Nanobody substitutions against a streptococcal histidine triad protein

The starting design is a nanobody modelled with its three CDR loops and part of its framework lying against a pneumococcal-type histidine triad protein from Streptococcus. The target sequence may be a single domain of that protein.

Starting design: DVQLQESGGGLVQAGGSLRLSCAASGSTVRFNLQGWWRQAPGKEREFVARIFRTGSTFLADSVKGRFTISIDSAENTLALQMNRLKPEDTAVYYCFAMGSSNYWGQGTQVTVSS

Target: MAEIDQEEGISAEQIVVNITEDGYVTSHGDHYHFYNGKVPFDALISQELIWTDATYQLDKADIVNEVEDGYIIKRQDAYYLYLREGSQKVRIRQ

A model of the two together, with the target as the first chain:
Amino acid sequence: MAEIDQEEGISAEQIVVNITEDGYVTSHGDHYHFYNGKVPFDALISQELIWTDATYQLDKADIVNEVEDGYIIKRQDAYYLYLREGSQKVRIRQ
Amino acid sequence: DVQLQESGGGLVQAGGSLRLSCAASGSTVRFNLQGWWRQAPGKEREFVARIFRTGSTFLADSVKGRFTISIDSAENTLALQMNRLKPEDTAVYYCFAMGSSNYWGQGTQVTVSS
Repeated sequence: MAEIDQEEGISAEQIVVNITEDGYVTSHGDHYHFYNGKVPFDALISQELIWTDATYQLDKADIVNEVEDGYIIKRQDAYYLYLREGSQKVRIRQ
Repeated sequence: DVQLQESGGGLVQAGGSLRLSCAASGSTVRFNLQGWWRQAPGKEREFVARIFRTGSTFLADSVKGRFTISIDSAENTLALQMNRLKPEDTAVYYCFAMGSSNYWGQGTQVTVSS
């Protein structure tokens, strides 16, 4: 764990808060970090990115890459985390 | 492409209120995450608030209880309501919006006099 920052909204963890065509954005305390490439397998990912529409059945054509708690998918020009059935949400953050 | 433009900045006395707005133009792009940063002279940019498309919000501790972030459904615009303003809130305020691409606004000056 990185050194604890005493200011509100600052976290020692880098948490993915948005995914783009060519990269992803993490929140780390009061800062955003911008990375090229796919979301790493062991990335911490915001619960706000979780796909919630139960009527959608996972289509392999939508999968961008795999992560520990499931799959990054592209739907309707946006990117989400599709949770694997039985996921323990070990890498999910608020 | 998308362009973000802030409005609503200005000069206000300490204890007063201002409401900032951020409008997107140029397309109907949907965003997963929107928010505000600010930068005071001689300081690094400071996170202020963000709102996810789900409605979940997060505000910096320095503004909790005084500022509220929202999306105005009538105008489909991002807003920042700033109450009980203090001189240390003086800064240029920038909106941002993130989706399949990331966008930043031009900035609007907020000045709080003592």

All structures and outcomes here come from model predictions, not from experiments. Residues are numbered sequentially along each chain, not by an antibody scheme.

The binder's Leu33, Trp37, Phe96, Met98 and Trp104 cover a largely hydrophobic strand surface that includes target Val17, Val25, Tyr32 and Phe34. In CDR2, Thr54 and Ser56 hydrogen-bond to the target's helical Glu48, while CDR3 hydrogen-bonds to target Asn18 and Glu21. Each mutant is made from, and compared with, the current lead, which at first is this design.

1. Q: What does Arg53Pro do in CDR2?
A: It is predicted to be very damaging. Arg53 rests against target Tyr80, whereas the mutant cannot be placed reliably on the target. Proline removes the long side chain and restricts the backbone, either of which might unsettle the loop.

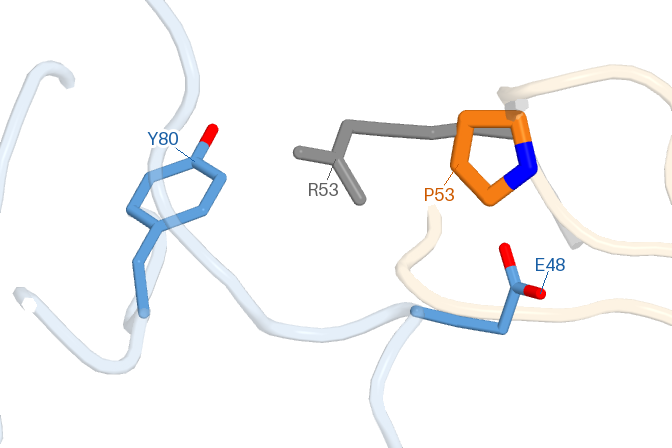
Arg53Pro overlaid on the earlier pose, with the old side chain gray, the new one orange, and target Glu48 and Tyr80 blue. Throughout, dashed lines are the polar contacts of just the one model drawn; the description keeps to bonds found in a majority of the models.

2. Q: How does Phe96Trp, at the base of CDR3, fare?
A: Predicted binding is about the same, and the current lead stays. Either ring lies against target Tyr32. Binder Asn32 gains contact with target Leu49 while binder Met98 loses target Phe34, changes that may offset each other.

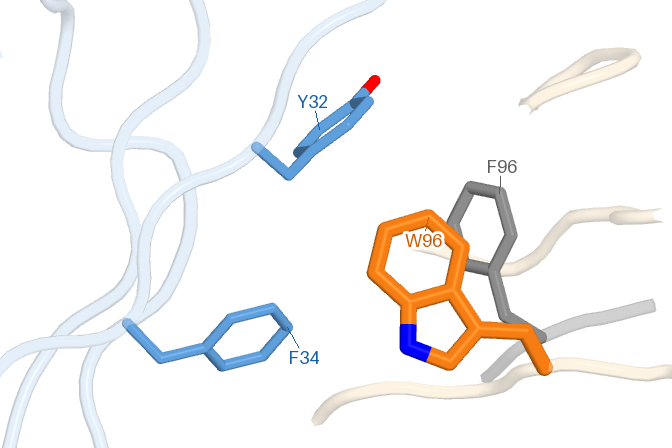
Phe96Trp with target Tyr32 and Phe34.

3. Q: What follows from Asn102His in CDR3?
A: It is predicted to be harmless, with no clear gain, and is not kept. Histidine preserves the hydrogen bond to target Asn18 and adds contact with target Thr20 and Phe34. However, the backbone hydrogen bond between binder Ser100 and target Glu21 disappears, perhaps cancelling the benefit.

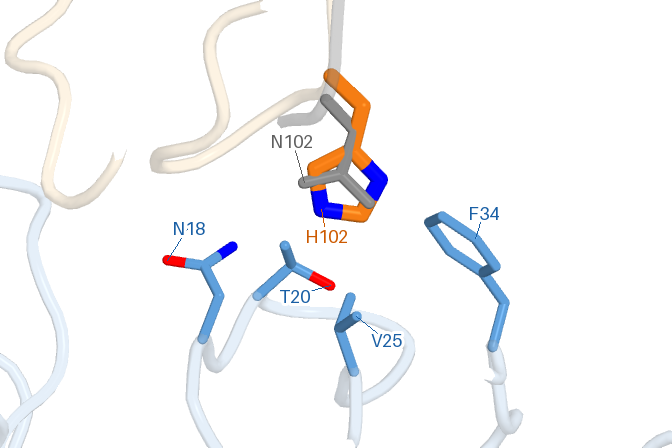
Asn102His with target Asn18, Thr20, Val25 and Phe34.

4. Q: And Asn102Asp at the same position?
A: This mutant is predicted to bind worse. It still hydrogen-bonds to target Asn18, so the contacts do not explain the drop. Aspartate is close to asparagine in shape, which suggests that its negative charge is the liability.

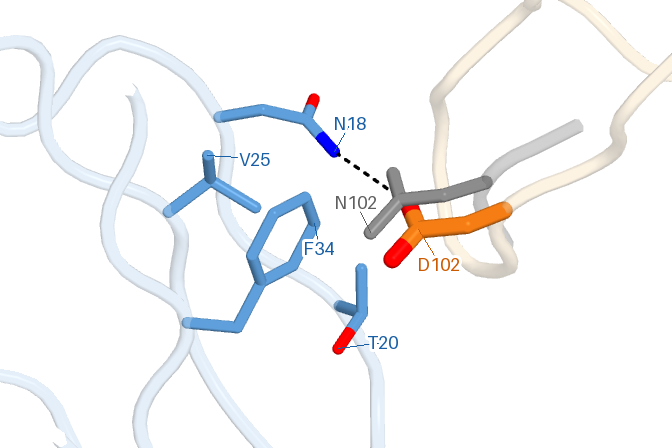
Asn102Asp with target Asn18, Thr20, Val25 and Phe34.

5. Q: What is the effect of Ser56Gln in CDR2?
A: By the model, the mutant is much less likely to bind. Serine hydrogen-bonds to target Glu48, but with glutamine no dependable binding arrangement emerges. Glutamine can also donate hydrogen bonds, so its greater length may be the difficulty.

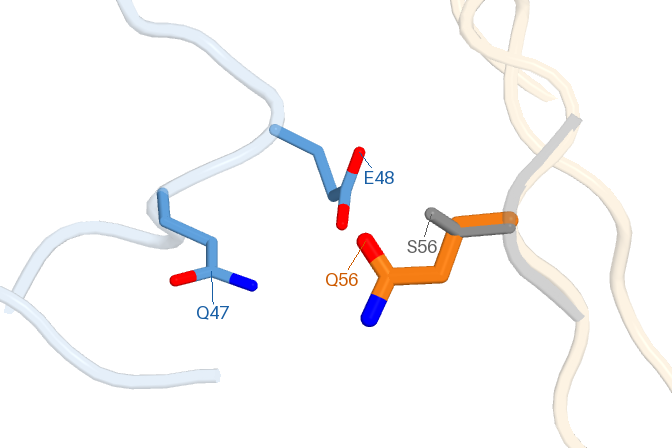
Ser56Gln overlaid on the earlier pose, with target Gln47 and Glu48.

6. Q: How does Ser56Pro compare with the current lead?
A: Predicted binding is weaker. Proline touches target Glu48, but serine's hydrogen bond is gone. With neither a hydroxyl nor a backbone NH, proline has nothing to donate to the carboxylate, a plausible reason for the loss.

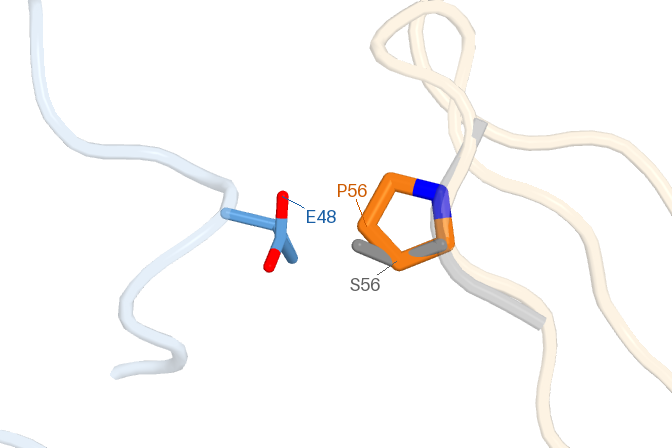
Ser56Pro with target Glu48.

7. Q: What happens with Gly99Tyr in CDR3?
A: The substitution is predicted to be very harmful. Gly99 hydrogen-bonds through its backbone to target Asn18, and the model finds no convincing fit for the mutant. A large ring may prevent that close approach, or the loop may need glycine's flexibility.

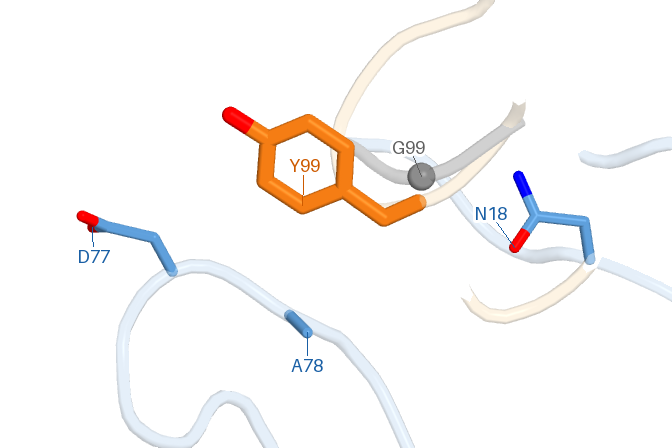
Gly99Tyr with target Asn18, Asp77 and Ala78.

8. Q: What does Phe96Asn do at the base of CDR3?
A: It is predicted to be highly advantageous, and this mutant becomes the current lead. Phenylalanine lies against target Tyr32, whereas asparagine makes no lasting contact with the target. Binder Leu33 now reaches that tyrosine. Since both phenylalanine and tryptophan fare worse here, a smaller side chain may let the surrounding surfaces settle together.

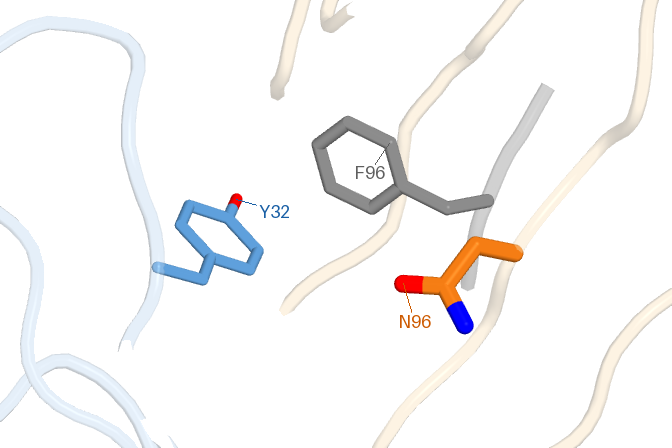
Phe96Asn with target Tyr32.

9. Q: How does Arg30Ile in CDR1 fare?
A: The mutant is predicted to bind better, making Arg30Ile/Phe96Asn the current lead. Both side chains touch target Ala78, so the contacts alone do not account for the gain. A compact hydrophobic residue may suit alanine's methyl group better than a flexible, charged one.

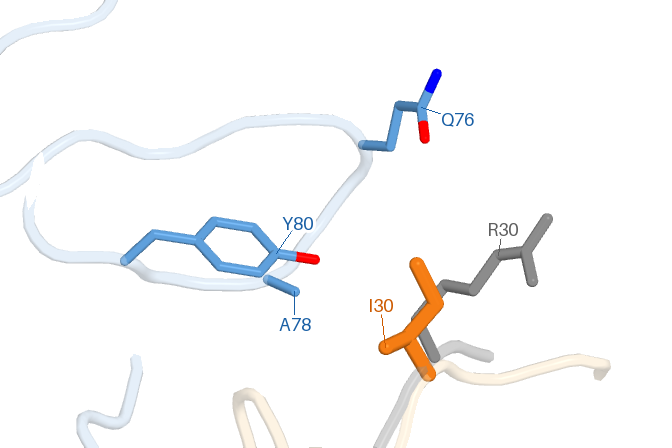
Arg30Ile with target Gln76, Ala78 and Tyr80.

10. Q: What follows from Phe52Met in CDR2?
A: Predicted binding is much weaker. Phenylalanine spans target Val17 and Glu48, while methionine reaches only the glutamate. Binder Arg53 also loses a hydrogen bond to target Tyr80, and binder Ser56 its close packing with target Glu48. The rigid ring may therefore brace CDR2 as well as cover the valine.

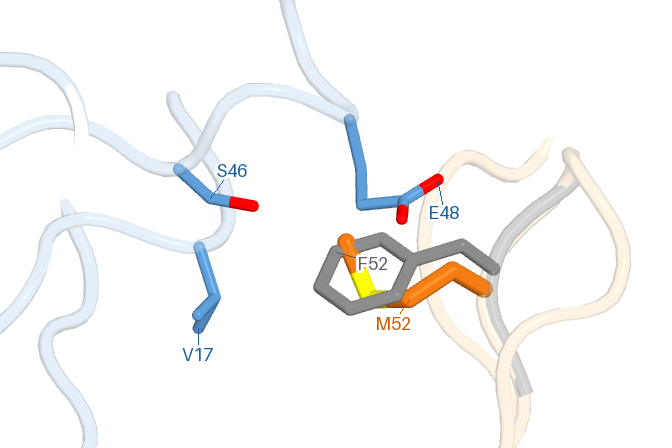
Phe52Met with target Val17, Ser46 and Glu48.

11. Q: What is the effect of Ser100Lys in CDR3?
A: By the model, this mutant is less likely to bind. Lysine retains the backbone hydrogen bond with target Glu21 and the contact with target Tyr79, and adds a salt bridge to target Asp77. These contacts leave the decline unexplained, though desolvating and immobilizing lysine may cost more than the ion pair returns.

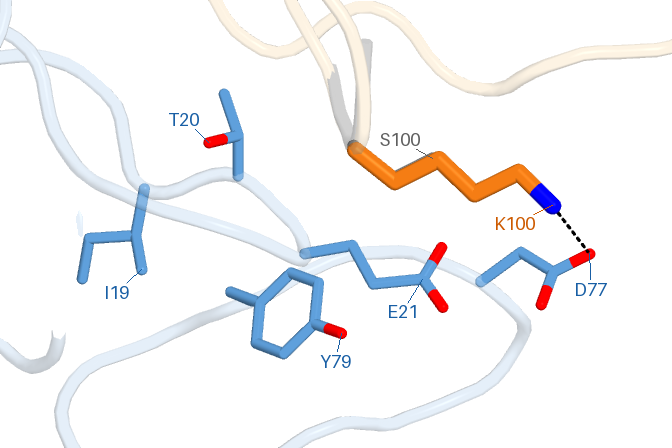
Ser100Lys with target Ile19, Thr20, Glu21, Asp77 and Tyr79.

12. Q: What does Asn102Asp do when added to Arg30Ile/Phe96Asn?
A: It is again predicted to be damaging. In this background, either side chain only grazes target Phe34, so no change of contact explains the result. A drop in both backgrounds supports the idea that negative charge is unwelcome at this point in CDR3.

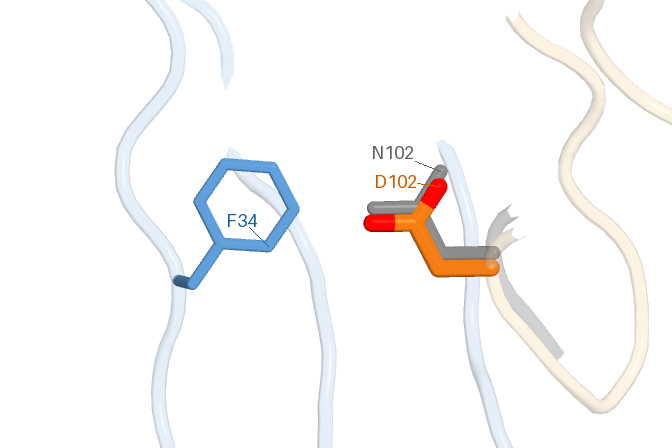
Asn102Asp with target Phe34.

13. Q: What happens with Asn32Asp in CDR1?
A: The mutant is predicted to bind far worse. In the current lead, Asn32 hydrogen-bonds to the backbone of target Tyr79; with aspartate, the binder's placement becomes uncertain. If the amide donates to a backbone carbonyl, a carboxylate could not take its place.

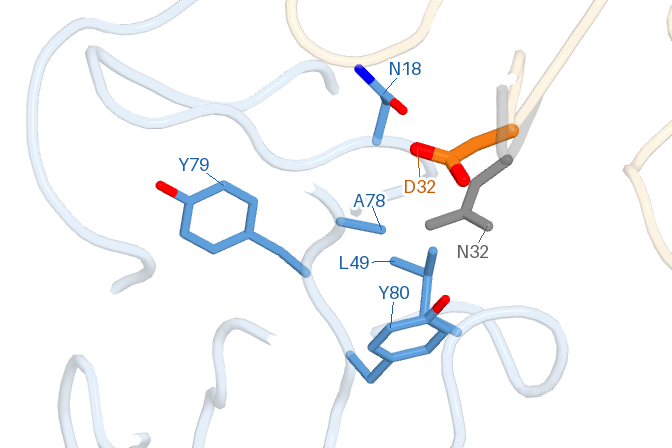
Asn32Asp with target Asn18, Leu49, Ala78, Tyr79 and Tyr80.

14. Q: How does Met98Thr in CDR3 fare?
A: It is predicted to be very harmful. Methionine nestles among target Asn18, Val25, Tyr32 and Phe34, whereas threonine only hydrogen-bonds to the asparagine. Binder Phe47 gains contact with target Tyr32, but binder Phe58 leaves target Gly29, and binder Asp61 comes near the similarly charged target Asp30. The new hydrogen bonding probably cannot repay the lost hydrophobic burial.

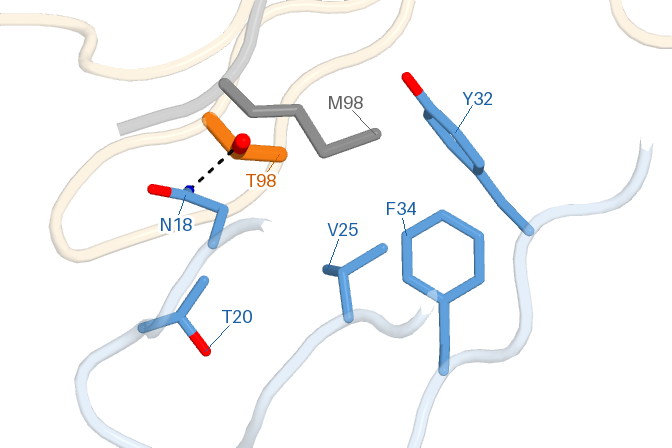
Met98Thr with target Asn18, Thr20, Val25, Tyr32 and Phe34.

15. Q: What follows from Leu33Phe in CDR1?
A: Binding becomes much less likely, by the model. Leucine fits against target Val17, Asn18 and Tyr32, while the mutant has no well-defined position on the target. Both residues are hydrophobic, so the ring may simply be too large or too flat for this space.

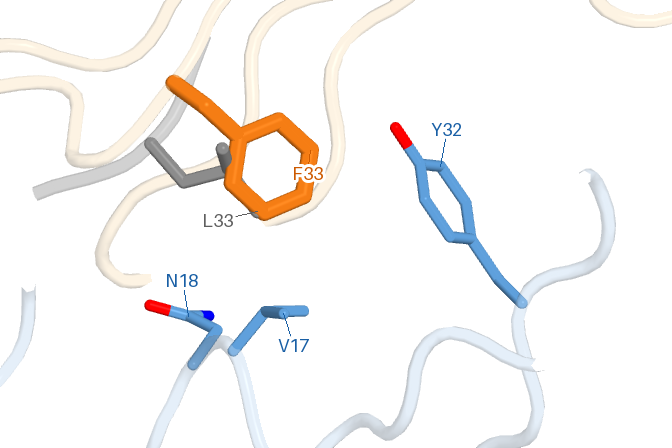
Leu33Phe with target Val17, Asn18 and Tyr32.

16. Q: What does Ser56His do in CDR2?
A: Predicted binding is far weaker. Like serine, histidine touches and hydrogen-bonds to target Glu48. The losses lie elsewhere: binder Leu33, Thr54 and Phe58 lose their packing with target Tyr32, Glu48 and Gly29, respectively. Together with the glutamine result, this suggests that a larger residue here displaces the rest of the interface.

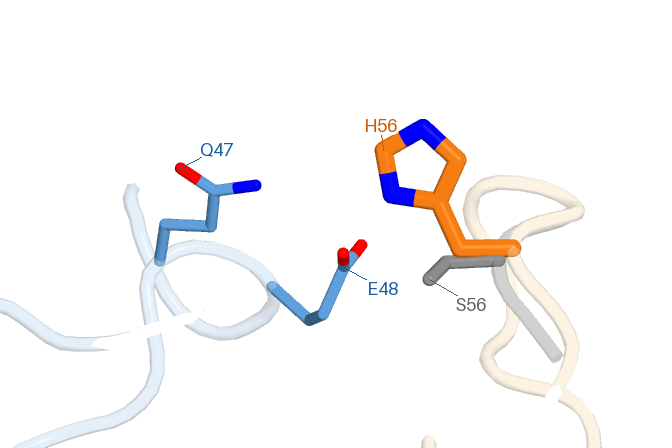
Ser56His with target Gln47 and Glu48.

17. Q: What is the effect of Phe52Ile in CDR2?
A: It is predicted to be severely damaging. Without the ring spanning target Val17 and Glu48, the model gives no reliable complex. Methionine also fares poorly here, so hydrophobicity alone seems insufficient, and aromatic shape probably matters.

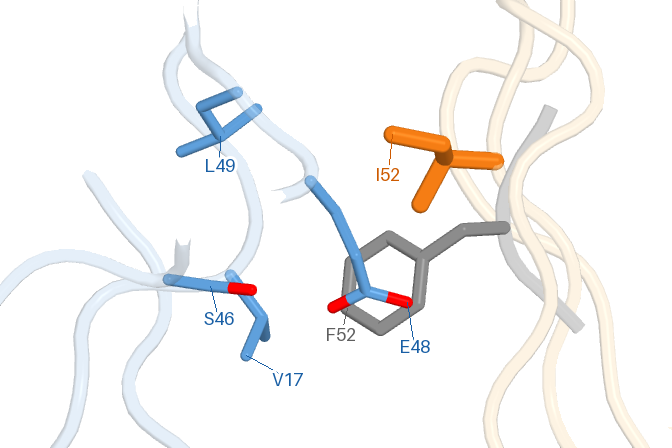
Phe52Ile with target Val17, Ser46, Glu48 and Leu49.

The best design overall is Arg30Ile/Phe96Asn. It is predicted to bind far better than the starting design, and its interface is modelled with confidence.

Final design: DVQLQESGGGLVQAGGSLRLSCAASGSTVIFNLQGWWRQAPGKEREFVARIFRTGSTFLADSVKGRFTISIDSAENTLALQMNRLKPEDTAVYYCNAMGSSNYWGQGTQVTVSS

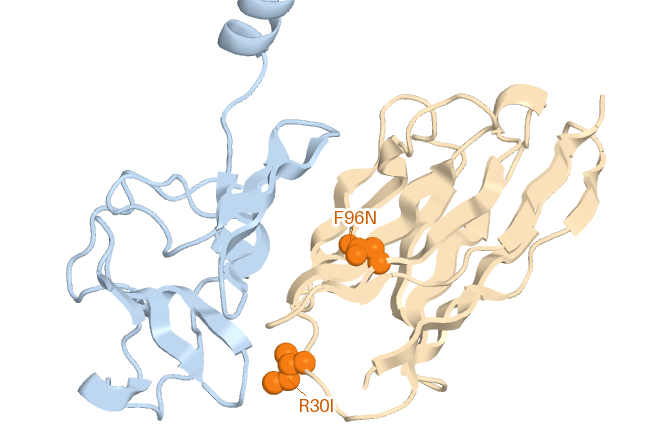
The final complex, with the target pale blue, the binder pale orange and the Arg30Ile/Phe96Asn side chains as orange spheres.

Against this target, the predictions favor closely fitted hydrophobic side chains over the strands. Binder Leu33 and Met98 cover the surface around target Asn18 and Tyr32, while binder Phe52 bridges target Val17 and Glu48. They also favor isoleucine over arginine at binder position 30, and the smaller asparagine over an aromatic ring at 96.

Around that core, the favored binder offers small hydroxyl side chains, Thr54 and Ser56, to target Glu48, and a neutral amide, Asn32, to the backbone of target Tyr79. It keeps Arg53 beside target Tyr80, and Gly99 and Ser100 for backbone hydrogen bonds to target Asn18 and Glu21.

The predictions argue against extra bulk at binder positions 33, 56 and 99, proline at 53 or 56, aspartate at 32 or 102, lysine at 100, a short polar residue at 98, and loss of the ring at 52. They favor preserving the fit of the whole interface over adding an isolated hydrogen bond or salt bridge.